Target, nucleotide-binding protein RC1_3464 from Rhodospirillum centenum: MPSFDIVSKTDLAEVQNAIDGVLRELQNRFDFKGSKSTIERKENEITLHTEDKTKLSQLQEMVKGYFVRRKLDPGALDWGREENAAGGTLRQVVTVRQGIDQDLAKKIVKAVKDSKMKVQASIQGDELRITGKKIDDLQECIRLVKGLKIEQPLQYVNFRD

Starting design, a 73-residue minibinder: SEAKRRELEENIYIATEEAEALAYNFPLLLRMVESGKATREELLELMDHIIGVAEKHERTLKKVRKLIKEVVQ

The target site was largely helical, with a basic patch (R24, R69 and R70, beside Y66) and a stretch from N28 to K33 presenting the aromatic F30. Binder helix 1 spanned both regions, while helix 2 met N28, F30 and K33. All structures and binding effects described here were computed, not measured.

## Mutant 1: E10→F/V53→L

In the starting design, the first template, binder E10 formed a salt bridge with target R70 near target E14, and binder V53 rested against target N28. The mutant was predicted to bind far worse. L53 kept its contact, but F10 only grazed target R24, and binder Y13 lost target R69 and R70. Removing an acid from the basic patch was a plausible cause, although neither replacement was tested alone.

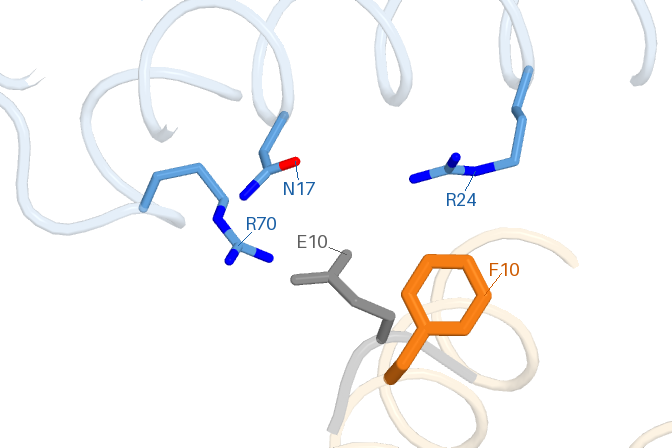
E10→F with target N17, R24 and R70, showing the old side chain in gray, the new in orange and target residues in blue. Dashes in these pictures mark polar contacts in a single prediction; the text follows the consensus of the predictions, so the two can differ.

## Mutant 2: Y24→F/M32→R/H49→F

Binder Y24 hydrogen-bonded to target R29 and D31, and M32 had no lasting contact. On helix 2, H49 bonded to the target N28 backbone and touched F30. The mutant outperformed the template in silico and took its place. Despite losing hydrogen bonds, F24 stayed against target R29 and D31, and F49 covered target N28, R29, F30 and K33. Binder R32 reached target F30, and binder E45 paired with target K33. Broader packing around F30 probably explained the joint gain.

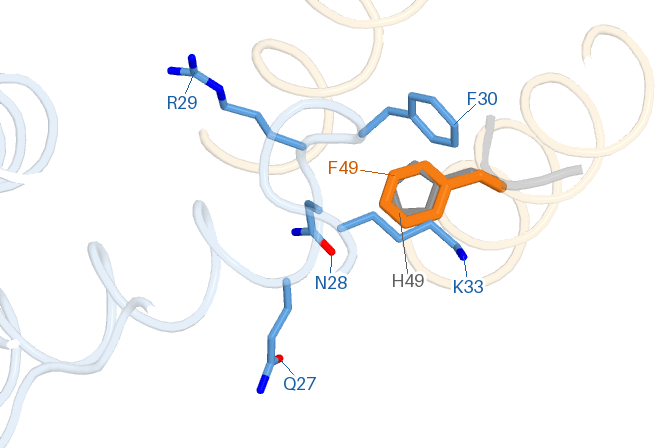
H49→F with target Q27, N28, R29, F30 and K33.

## Mutant 3: F24→K/R32→M

Binder F24 lay against target R29 and D31, and binder R32 against target F30. The modelled interaction got weaker. K24 gained a salt bridge with target E25 but left D31 and sat near the like-charged R29, while M32 made no stable contact. Either replacement could have been responsible.

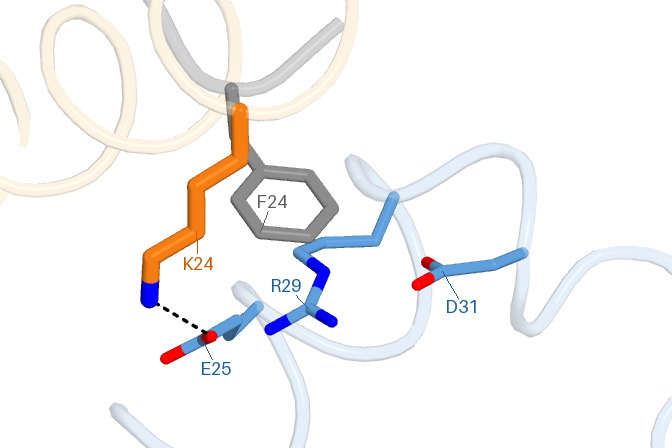
F24→K with target E25, R29 and D31.

## Mutant 4: E17→Q/F24→N/E45→Q

Binder E17 and E45 formed salt bridges with target R24 and K33, respectively, and binder F24 covered target R29 and D31. This mutant was expected to be a much weaker binder. Q17 hydrogen-bonded to target G21, R24 and Y66, but N24 disengaged and Q45 only brushed target F30. Neutral hydrogen bonds apparently could not offset the combined loss of charge pairing and ring packing.

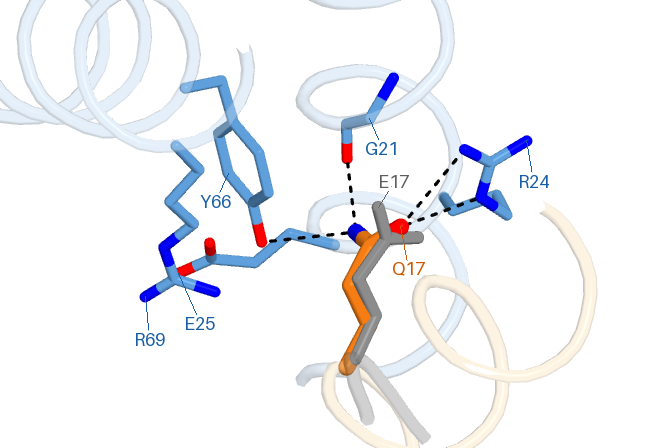
E17→Q with target G21, R24, E25, Y66 and R69.

## Mutant 5: E17→T/N25→Y/L46→W

Binder E17 engaged target R24 and Y66, binder N25 bonded to the target backbone at N28 and F30, and binder L46 touched target F30. The replacements were predicted to weaken binding greatly. No reliable binding mode emerged, so lost polar contacts and crowding by larger rings were only possible explanations.

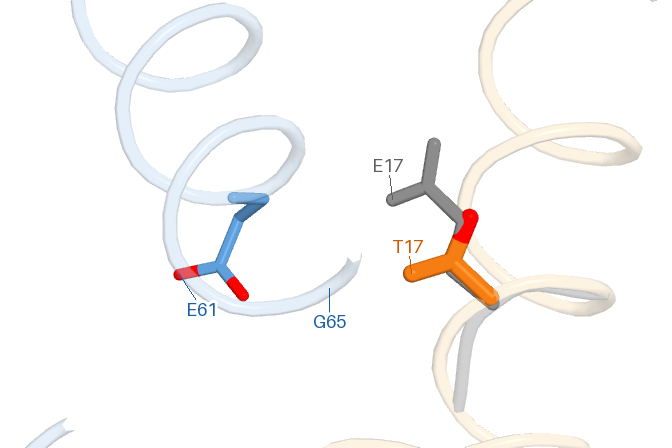
E17→T with target E61 and G65, the template superimposed on the mutant's pose.

## Mutant 6: Y13→E/E17→W/L28→V

On helix 1, Y13 lay against target R69 and R70, E17 paired with target R24, and L28 skimmed target F30 and D31. The mutant underperformed by a wide margin in silico, and its placement was uncertain. Exchanging the acid at position 17 for a bulky ring may have contributed, and the new acid at 13 evidently did not rescue the combination.

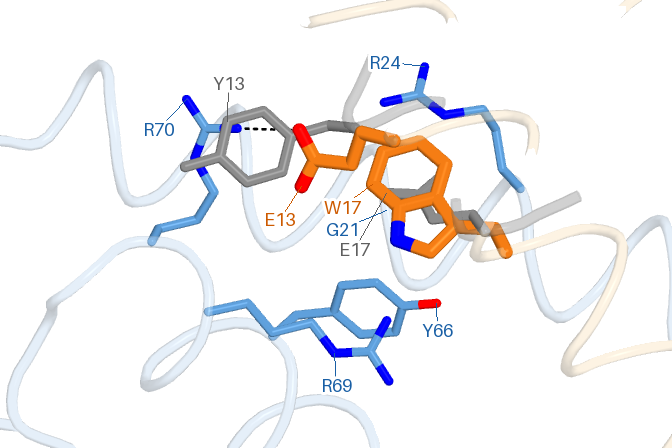
Y13→E/E17→W with target G21, R24, Y66, R69 and R70.

## Mutant 7: F24→R/L46→I

Binder F24 contacted target R29 and D31, and binder L46 contacted target F30. Predicted binding was essentially unchanged, and the template was kept. The new arginine paired with target E25 and lay along R29 despite their shared charge, while I46 preserved its packing. Binder R32 lost target F30, but binder L28 gained target F30 and D31. These exchanges may have cancelled out, suggesting that position 24 did not strictly need a ring.

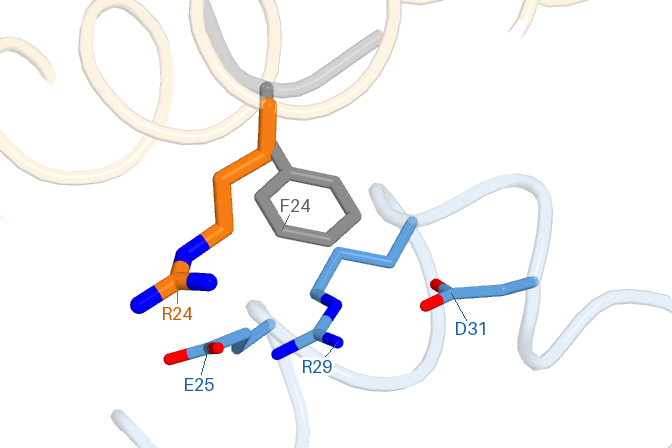
Binder F24→R with target E25, R29 and D31.

## Mutant 8: E10→Q/E17→Y/F49→D

Binder E10 and E17 paired with target R70 and R24, and binder F49 covered the region around target F30. The modelled interaction became far weaker, with no trustworthy arrangement of the complex. Both ends of the interface had probably suffered, one losing its acids and the other trading a nonpolar ring for a charge.

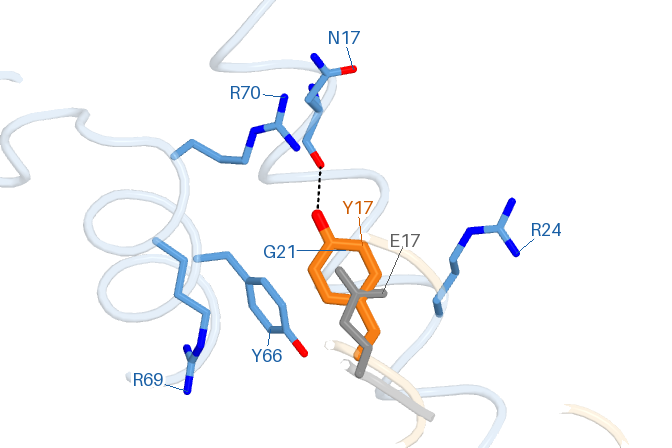
E17→Y with target N17, G21, R24, Y66, R69 and R70.

## Mutant 9: F24→H/R32→M/F49→H

Binder F24 rested on target R29 and D31, while binder R32 and F49 both met target F30. The mutant was predicted to bind worse. H24 hydrogen-bonded to target D31 and H49 to the target N28 backbone, but H49 lost target R29 and K33, and M32 lost target F30. As in mutant 2, broad packing seemed more valuable here than added hydrogen bonds.

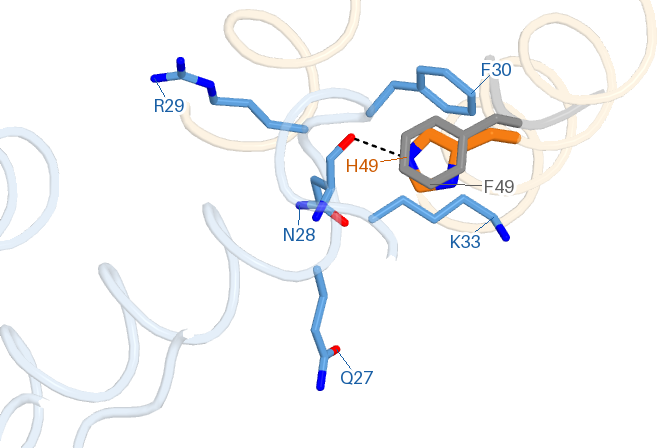
F49→H with target Q27, N28, R29, F30 and K33.

## Mutant 10: P27→G/E42→Q

Neither binder P27 on helix 1 nor E42 on helix 2 touched the target consistently. The pair was predicted to strengthen binding slightly and was carried forward. G27 and Q42 also stayed off the target, so contacts did not explain the gain.

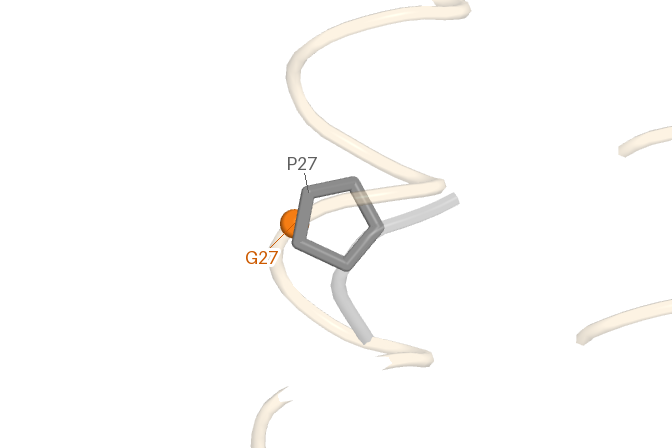
P27→G, with no target residue near enough to draw.

## Mutant 11: L28→N

In this template, binder L28 rested against target F30. The modelled interaction stayed about as strong, and leucine was retained. The asparagine only brushed target F30 and D31, and binder F24 lost target D31, suggesting that these contacts contributed little.

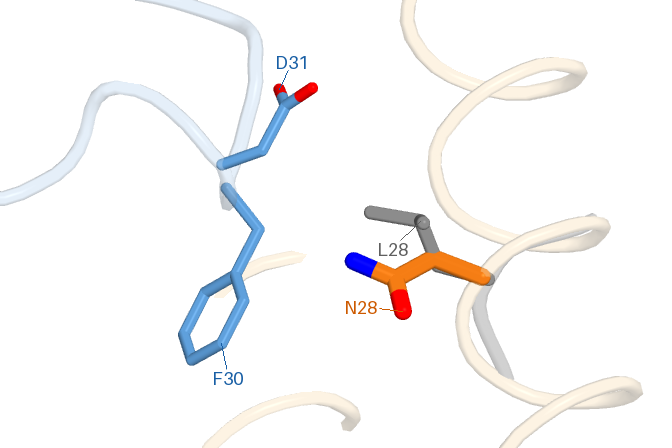
Binder L28→N with target F30 and D31.

## Mutant 12: E10→D/N25→M

Binder E10 paired with target R70, and binder N25 bonded to the target backbone at N28 and F30. The mutant was expected to be a far weaker binder and could not be placed reliably. Methionine cannot reproduce the amide's hydrogen bonds, and aspartate has less reach than glutamate, so either may have mattered.

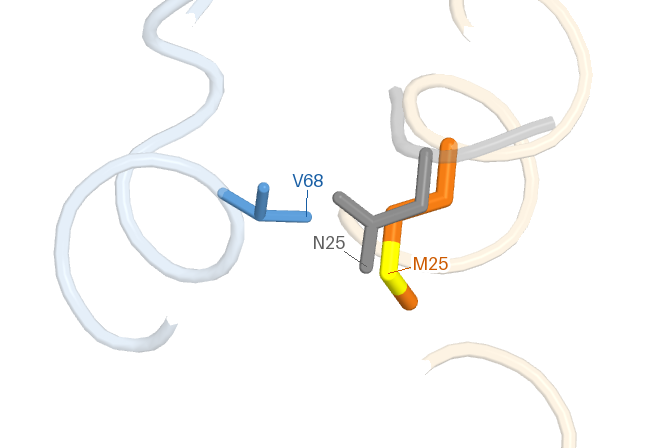
N25→M with target V68, the template superimposed on the mutant's pose.

## Mutant 13: E17→F/L46→S

Binder E17 met target R24 and Y66, and binder L46 met target F30. The mutant underperformed severely in silico, leaving its contacts unresolved. Loss of the salt bridge, of nonpolar packing against F30, or of both was the likely cause.

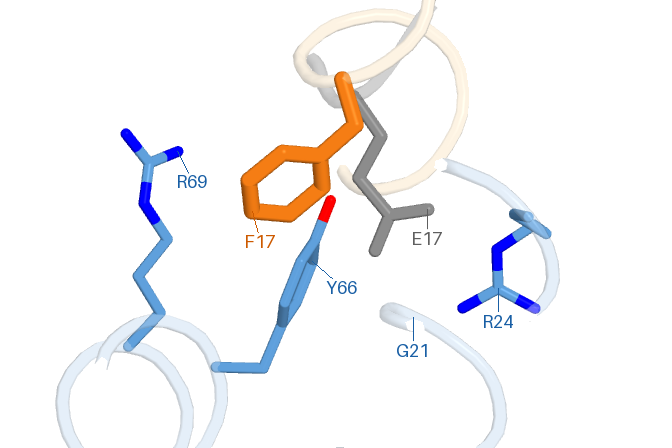
E17→F with target G21, R24, Y66 and R69.

## Mutant 14: Y13→G

Binder Y13 lay against target R70. The mutant was predicted to bind about equally well, and the template stood. G13 made no lasting contact, and binder E10 no longer sat near the like-charged target E14. Either the ring added little or reduced repulsion balanced its loss.

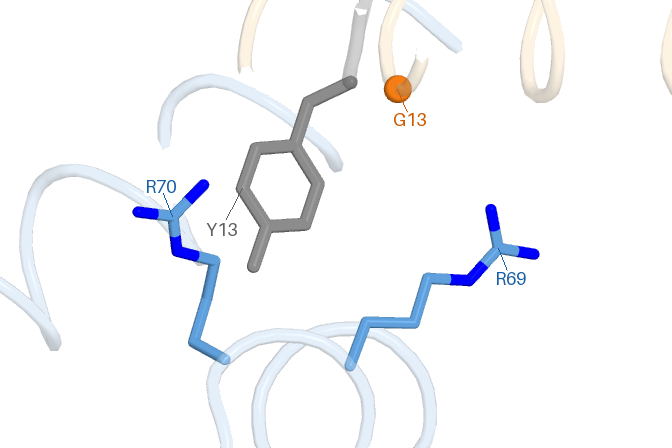
Y13→G with target R69 and R70.

## Mutant 15: T16→I

Binder T16, on helix 1, had no persistent target contact. The modelled interaction got slightly stronger, and the replacement was kept. I16 lightly touched target R69, and binder Y13 regained that residue. Extra nonpolar surface beside the arginine's aliphatic stem may have helped.

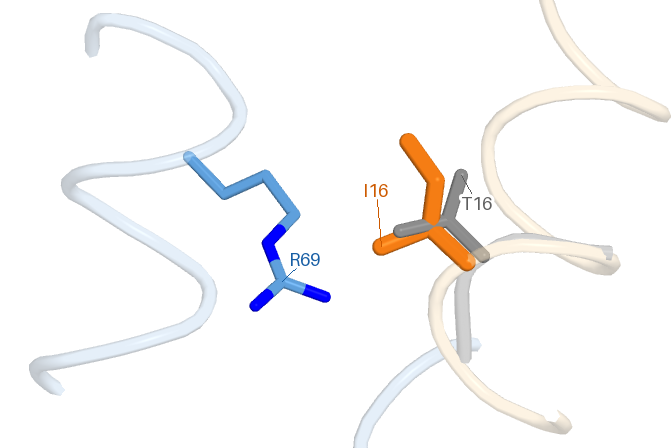
T16→I with target R69.

## Final design

Mutant 15 was the best overall: SEAKRRELEENIYIAIEEAEALAFNFGLLLRRVESGKATREQLLELMDFIIGVAEKHERTLKKVRKLIKEVVQ

It carried T16→I/Y24→F/P27→G/M32→R/E42→Q/H49→F and was predicted to bind far better than the starting design, with a confidently modelled interface.

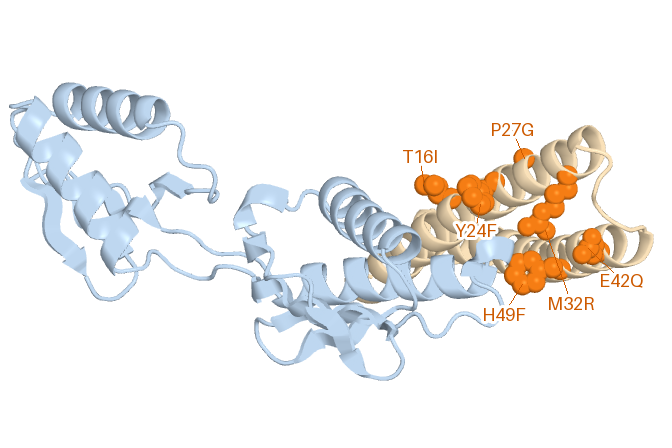
The final complex, with the target in pale blue, the binder in pale orange and side chains that differ from the start as orange spheres.

The predictions favored acids at binder positions 10, 17 and 20, facing target R70, R24 and R69, and at 45, facing target K33. Every mutant replacing binder E10, E17, E45 or the backbone-bonding N25 fared far worse, although each carried other replacements, and E20 was never varied.

Around target F30, they favored broad packing, with phenylalanine at binder position 49, introduced together with F24 and R32, and leucine or isoleucine at 46. Arginine was also tolerated at 24, positions 13 and 28 each accepted a loss of packing, and isoleucine at 16 helped slightly. They disfavored combinations that removed the interface acids, put bulkier residues at 25, or made positions 46 or 49 polar.